Tuning a nanobody against a PqqD family protein

The target was a PqqD family protein from Rhodothermales, possibly one domain of it: MPTTLPPDTPLRRSDRAMHADVNGTAVMLDVEGGQYYGLNEVGTHIWGLLDAPATPAEIAADLPRHFAVEPAEAEAATWAFLADLLDRGMIEPA

The starting binder was this nanobody: QVQLVESGGGLVQAGGSLRLSCAASGSTSRIRVMGWYRQAPGKQRDFLAVISRRDVIIYADSVKGRFTISRDNAKNTAYLQMNSLKVEDTAVYYCAAMLSLEDPRPYWGQGTQVTVSS

Backbone model:
């Protein structure tokens, strides 16, 4: 079923999601799906922000403070990344 | 590797509607997320909406309730239905696609102009 996520809804890591830090890169395992993913620096940072519940808007606003990238590009990556993580069940509404 | 072509832009009166399309070609089976952005003259490119392969959707607050994103995976096309248009919606509208979780930077189309007249 499709899920629409408002920007102010807190997100949390799913209990199904596991990760490891490999030389500053998060590697994620979807336990239910049996797949793993390596994250780039931005993805690793976003995953770190989700140590505690955070909203999509808060996450998108945080990235320009930490990365020297065009704000629109950083936001685009954030929103697309969160949508993909939601689609895969790695994060969920808190 | 992926080419995105937007269409459906044009001139419309305030209060009107437009439907934008973004057709993807090339390595389209690798596309995970498609989205819409816009850029008004002299301003930064603004996020509007993204949709995942399984229809998980995120909207910007500024367009929620007025704009609807959808996609047709068989046609590798994303749509943006824009209702209740306002003069401030005047911008070049860009399609974007994300192909990889490991490098989630979007690929961009060339854009389509939307002009809303009062």
């Amino acid at each position: 079923m499709p899920t629409t996520l408002p920007p102010d809804t807190p997100l949390r890591r799913s209990d199904r999601a596991m990760h490891a830090d490999v030389n500053g890169t998060a590697v994620m395992l979807d336990v239910e799906g049996g797949q793993y993913y390596g994250l780039n620096e931005v993805g690793t940072h976003i995953w770190g922000l989700l140590d505690a519940p955070a909203t999509p808007a808060e996450i998108a606003a945080d990235l320009p403070r930490h990365f020297a990238v065009e704000p629109a590009e950083a936001e685009a990556a954030t929103w697309a990344f969160l949508a993909d993580l939601l689609d895969r069940g790695m994060i969920e509404p808190a | 590797q992926v080419q995105l072509v937007e269409s459906g832009g044009g001139l419309v009166q305030a209060g009107g509607s437009l439907r934008l399309s973004c057709a993807a070609s090339g390595s389209t089976s690798r596309i995970r997320v498609m989205g819409w952005y816009r850029q008004a003259p002299g301003k930064q490119r603004d996020f509007l909406a993204v949709i995942s392969r399984r229809d998980v959707i995120i909207y910007a607050d500024s367009v929620k309730g007025r704009f609807t994103i959808s996609r047709d995976n068989a046609k590798n096309t994303a749509y943006l239905q824009m209702n209740s248009l306002k003069v401030e919606d005047t911008a070049v509208y860009y399609c974007a696609a994300m192909l990889s979780l490991e490098d989630p930077r979007p690929y961009w189309g060339q854009g389509t102009q939307v002009t809303v007249s009062s």

Both chains are numbered sequentially, without an antibody numbering scheme. The site centred on the target's helix from Ala72 to Arg88, with the binder's CDR2 reaching the target's N-terminal residues and CDR3 reaching the stretch around its Tyr37. Every structure and binding outcome here was predicted by computer, and none was measured. Each mutant was compared with the baseline, the best design up to that point.

We begin with D55G and L101H, whose predicted hold on the target was far looser than the baseline's. The binder's Asp55 had paired its backbone with the target's Thr3, while Leu101 lay against the target's Tyr37, Leu39, Phe81 and Leu85. The mutant could not be placed reliably. Glycine may have loosened CDR2, or polar histidine may have suited that greasy patch poorly.

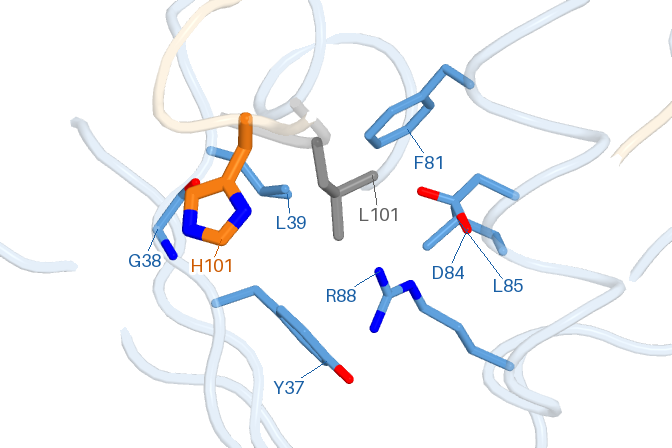
L101H, overlaid on the earlier pose near the target's Tyr37, Phe81 and Leu85, with the old side chain gray, the new one orange and target residues blue. In every panel, a dashed line is a polar contact in that particular model; only those that persist from model to model count as bonds in the text.

Grafting R54H and M98R onto the baseline greatly loosened its predicted grip. The binder's Arg54 had made a backbone hydrogen bond to the target's Asp87, and Met98 had rested on the target's Ala80, Phe81 and Asp84. No dependable complex emerged, though partly burying an arginine's charge is one plausible cost.

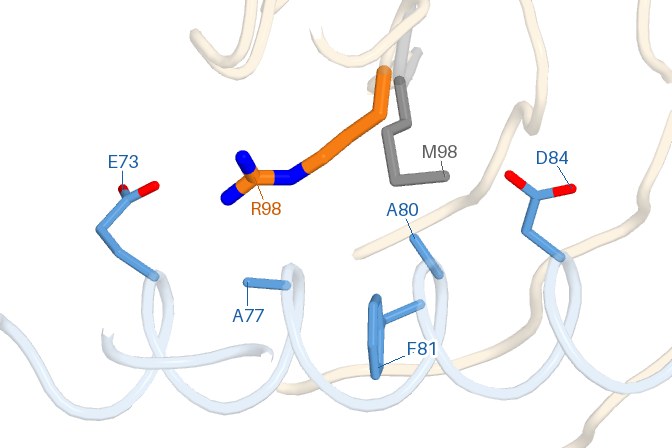
M98R, overlaid on the earlier pose near the target's Ala80, Phe81 and Asp84.

V50A with R54F made for a much worse predicted binder, again with an uncertain placement. The binder's Val50 had leaned on the target's Trp79, and alanine may have left a gap there, though the pairing prevents assigning blame.

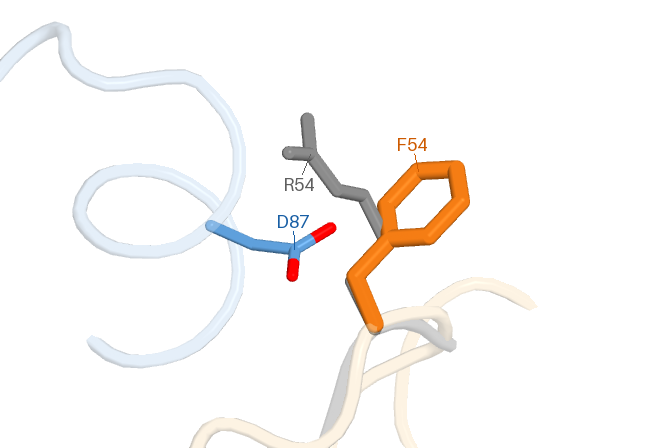
R54F beside the target's Asp87.

For L101S, D103S and P104D, predicted affinity declined sharply. In CDR3, Leu101 and Pro104 had both touched the target's Phe81, while Asp103 only grazed its Asn40. With no trustworthy pose, we can only suspect that polar replacements gave up useful hydrophobic cover.

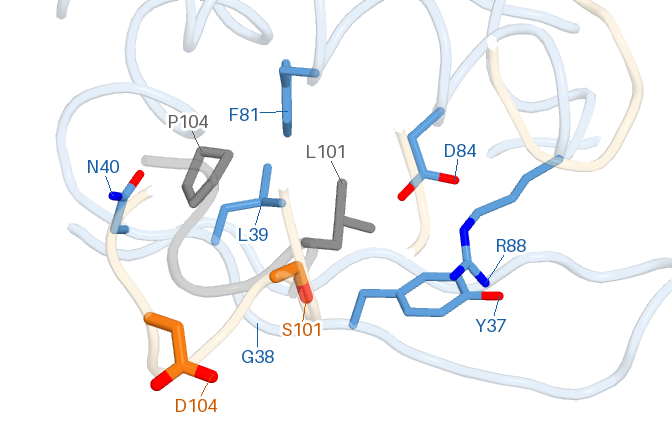
L101S and P104D, overlaid on the earlier pose near the target's Tyr37, Asn40 and Phe81.

With R54F, V56Y and L101I, the modelled hold was far firmer. The binder's Phe54 kept the backbone bond to the target's Asp87. Tyr56 retained valine's contacts with the target's Leu86 and Asp87, and its larger ring also reached Thr3. Ile101 covered much the same patch as leucine, minus Leu39. No single substitution can take the credit, and all were carried into the new baseline.

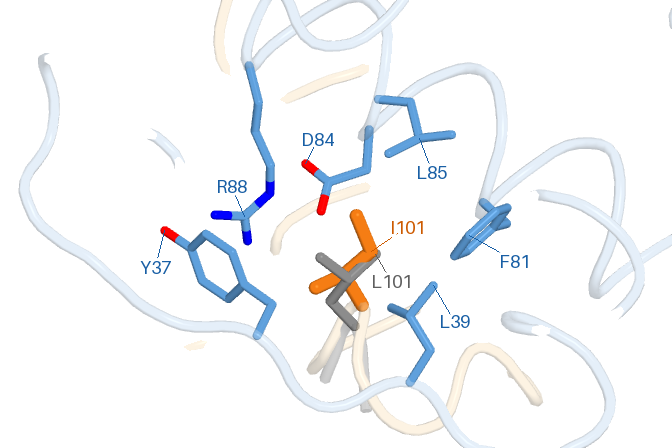
L101I among the target's Tyr37, Leu39, Phe81 and Leu85.

Adding P104W alone loosened the predicted grip considerably. The binder's proline had touched the target's Ala77 and Phe81; tryptophan kept Ala77 and reached Asn40 and Val42, but lost Phe81. The binder's Ile101 also lost the target's Asp84, suggesting that the bulky ring disturbed how CDR3 sat.

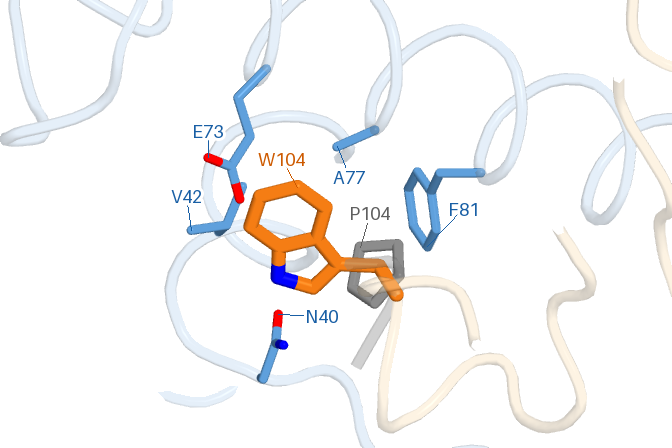
P104W near the target's Asn40, Val42, Ala77 and Phe81.

S52I, D55N and P106W together gave a far poorer binder in the prediction, without a credible pose. The binder's Ser52 had hydrogen-bonded to the target's Asp87, which an isoleucine side chain cannot do. Changing Asp55, by the target's Pro2, or enlarging Pro106, on its Ala76, may also have mattered.

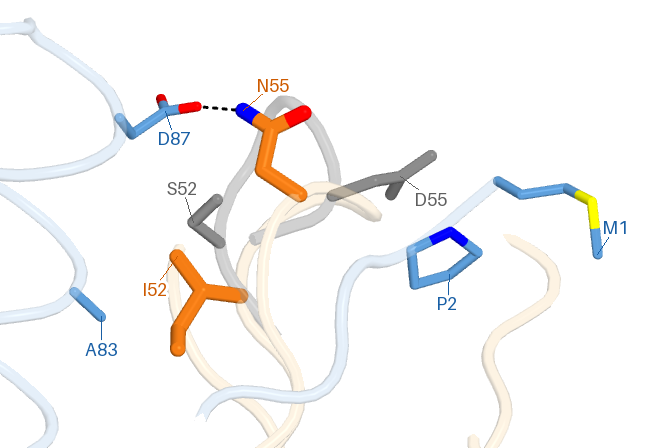
D55N and S52I near the target's Pro2, Ala83 and Asp87.

R32D, I57L and P104Q brought a steep fall in computed affinity, and the placement was unresolved. In CDR1, Arg32 had formed salt bridges with the target's Asp84 and Asp87, so aspartate would probably be repelled. The mutant also altered Ile57, whose backbone paired with the target's Thr3 and Leu5, and removed the CDR3 proline.

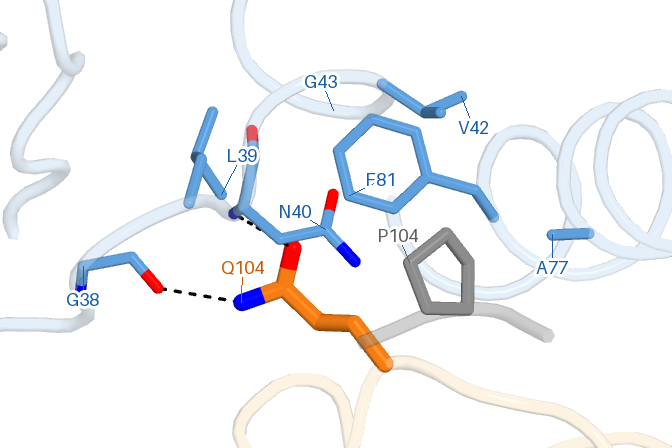
P104Q near the target's Asn40, Val42, Ala77 and Phe81.

Judged against the baseline, D55S with I101V had a much looser predicted hold and no settled pose. The binder's shorter valine may have underfilled the patch around the target's Phe81 and Leu85, or serine may have unsettled the CDR2 turn beside the target's Thr3.

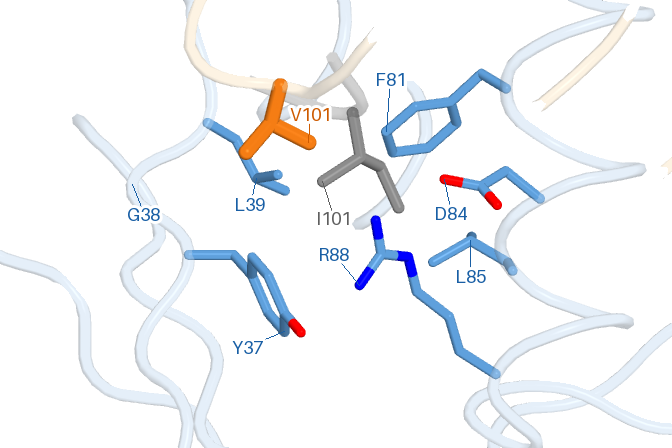
I101V, overlaid on the earlier pose near the target's Tyr37, Phe81 and Leu85.

Grafting on P106I improved the modelled grip. This CDR3 proline had touched only the target's Ala76, whereas isoleucine also covered Ala77. Alanines leave a flat, nonpolar helix face that a branched side chain probably covers better. The binder's Met98 regained the target's Phe81, although Pro104 lost it. This mutant became the baseline.

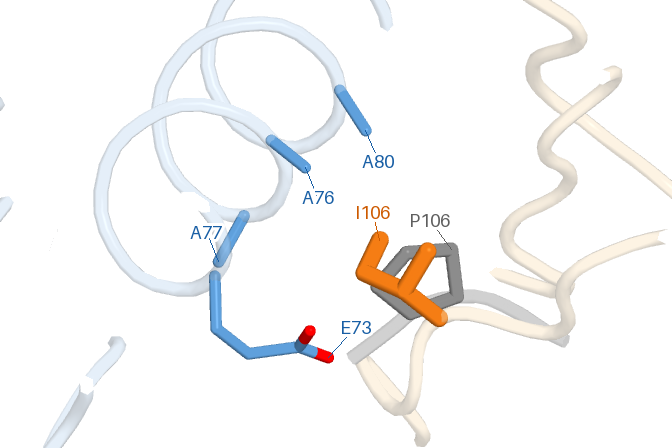
P106I against the target's Glu73, Ala76, Ala77 and Ala80.

R32K with I101L was predicted to make a much worse binder. The binder's Lys32 kept the positive charge but lost the salt bridges to the target's Asp84 and Asp87, perhaps because it lacks arginine's broad, forked tip. Leu101 touched the same residues as isoleucine but lost a backbone hydrogen bond to the target's Asp84.

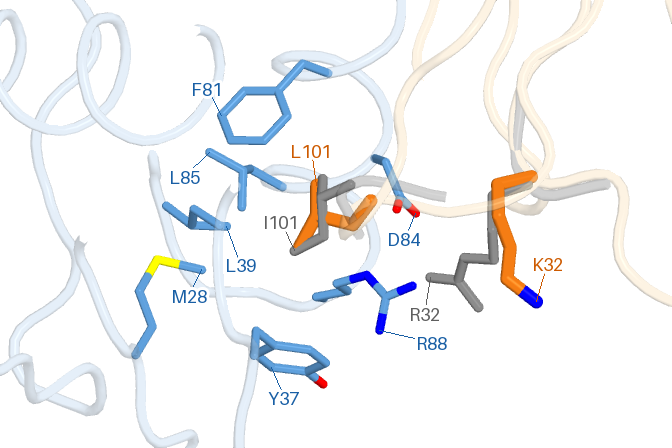
I101L and R32K near the target's Phe81, Asp84 and Arg88.

With S100G and E102N, expected affinity dropped a long way. The binder's position 100 still only brushed the target's Asp84 and Arg88, and Asn102 kept glutamate's bond to the backbone of the target's Gly38. The binder's Trp108 lost a hydrogen bond to the target's Glu73, but the contacts hardly explain so large a drop.

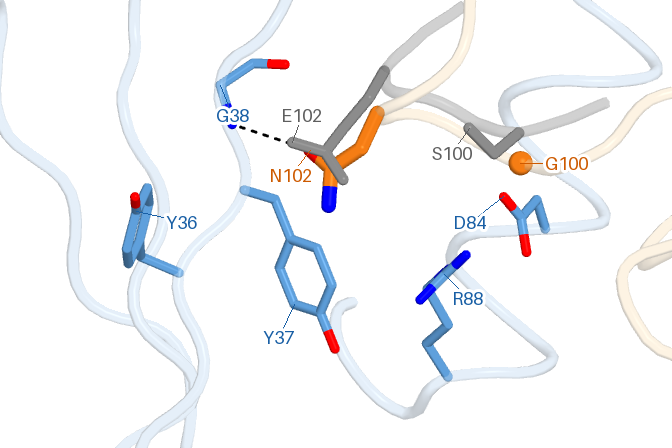
E102N and S100G near the target's Tyr37, Gly38, Asp84 and Arg88.

V33S with I58W had a firmer predicted hold than the baseline. The binder's Ile58 had touched the target's Pro7 and Trp79. Tryptophan reached into a hydrophobic pocket lined by the target's Leu5, Leu11, Pro56, Trp79, Leu82, Ala83 and Leu86, and hydrogen-bonded to the Pro6 backbone. The binder's Ser33 traded some of valine's packing for a hydrogen bond to the backbone of the target's Ala80. Filling the pocket is an appealing explanation, but neither substitution was tested alone. Both joined the baseline.

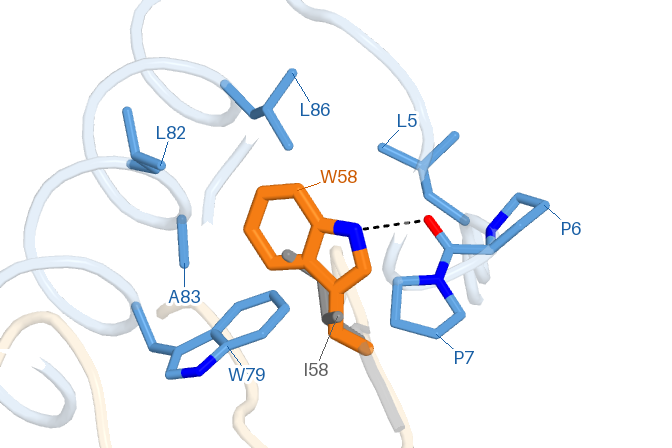
I58W among the target's Leu5, Pro6, Trp79, Leu82 and Leu86.

Introducing S33K, S52T and F54E greatly weakened the computed grip and left the pose in doubt. The binder's small serines had sat against the target's Ala80 and Ala83, where larger residues might not fit, and Glu54 would bring negative charge toward the target's Asp87.

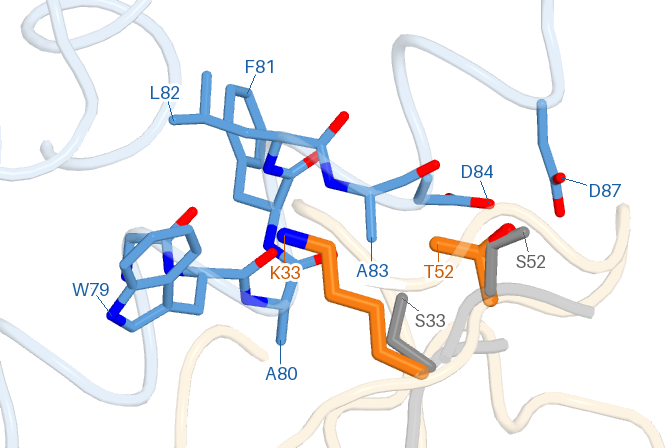
S33K and S52T, overlaid on the earlier pose near the target's Ala80, Ala83 and Asp87.

S52N with Y56F made for a far worse predicted binder, with no reliable placement. Both binder positions had contacted the target's Asp87. Asparagine may have been too large to reproduce serine's hydrogen bond, while phenylalanine removed tyrosine's hydroxyl.

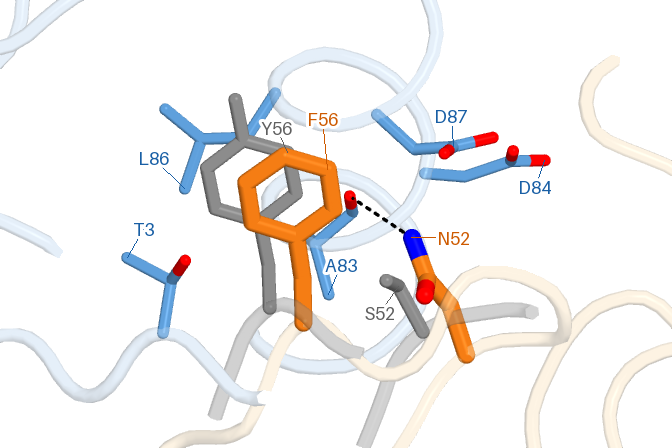
Y56F and S52N near the target's Thr3, Leu86 and Asp87.

For F54I, Y59W and I106L, modelled affinity declined steeply. The binder's Ile54 kept its backbone bond to the target's Asp87, though neighbouring Arg53 lost its own. Trp59 only skimmed the target's Thr4, where tyrosine had packed. Leu106 still covered the target's Ala76 and Ala77 but lost isoleucine's packing and backbone bond with Glu73. These small losses may have added up.

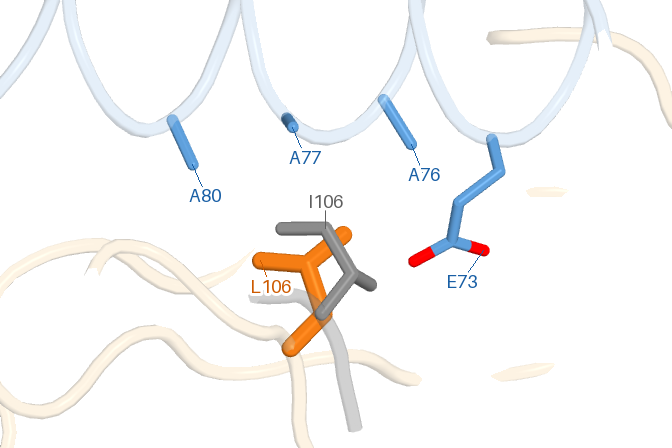
I106L beside the target's Glu73, Ala76 and Ala77.

Under S52N, I101Q and P104G, the predicted hold was far looser and the pose uncertain. The binder's Ser52 by the target's Asp87 was again replaced, polar glutamine faced the greasy patch, and glycine gave up proline's stiffness and packing on the target's Val42 and Phe81. Any of these could have contributed.

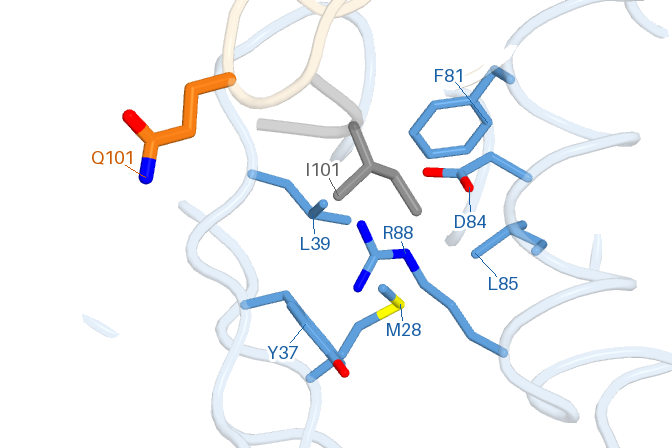
I101Q, overlaid on the earlier pose near the target's Tyr37, Phe81 and Leu85.

Grafting on R32Y, Y56F and D103G loosened the expected grip substantially. The binder's Tyr32 hydrogen-bonded to the target's Arg88 but gave up the salt bridges. Phe56 gained the target's Leu5 and lost Asp87, and Gly103 lost aspartate's bond to the target's Asn40. The new contacts apparently did not repay those losses.

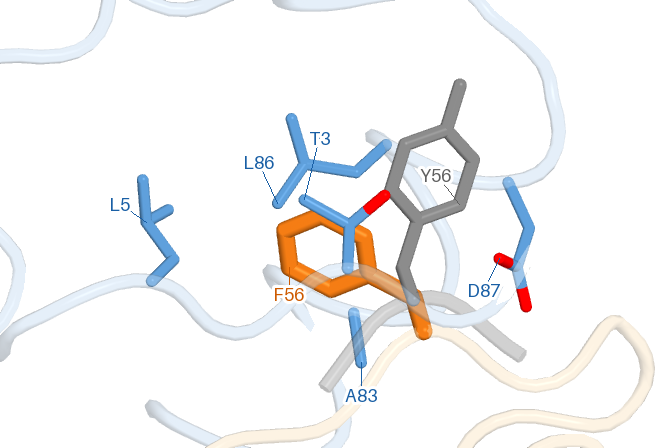
Y56F near the target's Thr3, Leu5, Leu86 and Asp87.

F54M made for an essentially unchanged binder in the prediction, and the baseline stayed. Like phenylalanine, the binder's methionine touched the target's Asp87 and bonded to it through the backbone, suggesting that the aromatic ring was dispensable.

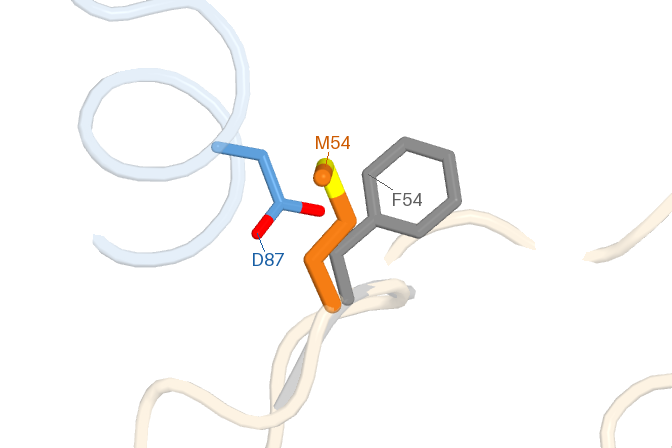
F54M beside the target's Asp87.

The best design carried V33S, R54F, V56Y, I58W, L101I and P106I, had a confidently modelled interface, and was predicted to bind far better than the start.

Its sequence was: QVQLVESGGGLVQAGGSLRLSCAASGSTSRIRSMGWYRQAPGKQRDFLAVISRFDYIWYADSVKGRFTISRDNAKNTAYLQMNSLKVEDTAVYYCAAMLSIEDPRIYWGQGTQVTVSS

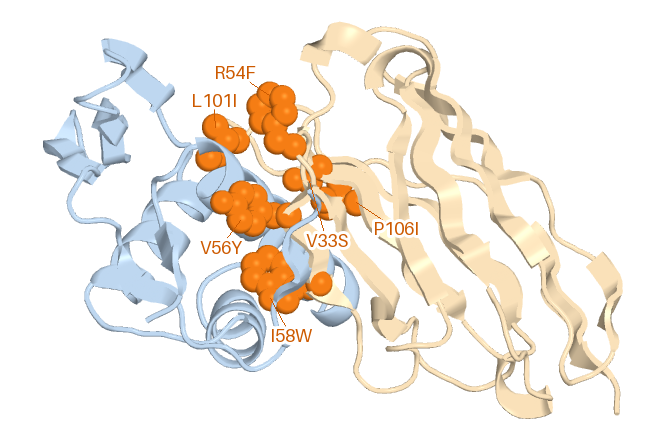
The final complex, with the target pale blue, the binder pale orange and side chains that differ from the start as orange spheres.

So what did this target want? The predictions favored hydrophobic cover on and beside its helix: the binder's Trp58 in the pocket by Trp79, Ile101 on the patch around Phe81 and Leu85, and Ile106 over Ala76 and Ala77. They favored keeping the binder's Arg32 opposite the target's Asp84 and Asp87, small serines at 33 and 52, Tyr56 by the target's Leu86, and the CDR2 backbone pairing with the target's Thr3 and Leu5. Binder position 54 accepted phenylalanine or methionine.

They disfavored tryptophan in place of the binder's Pro104. They also disfavored mutants with polar or shorter residues at 101, larger ones at 52, or replacements for Arg32 or Asp55, although those substitutions always came with others, so their individual costs remain inferences.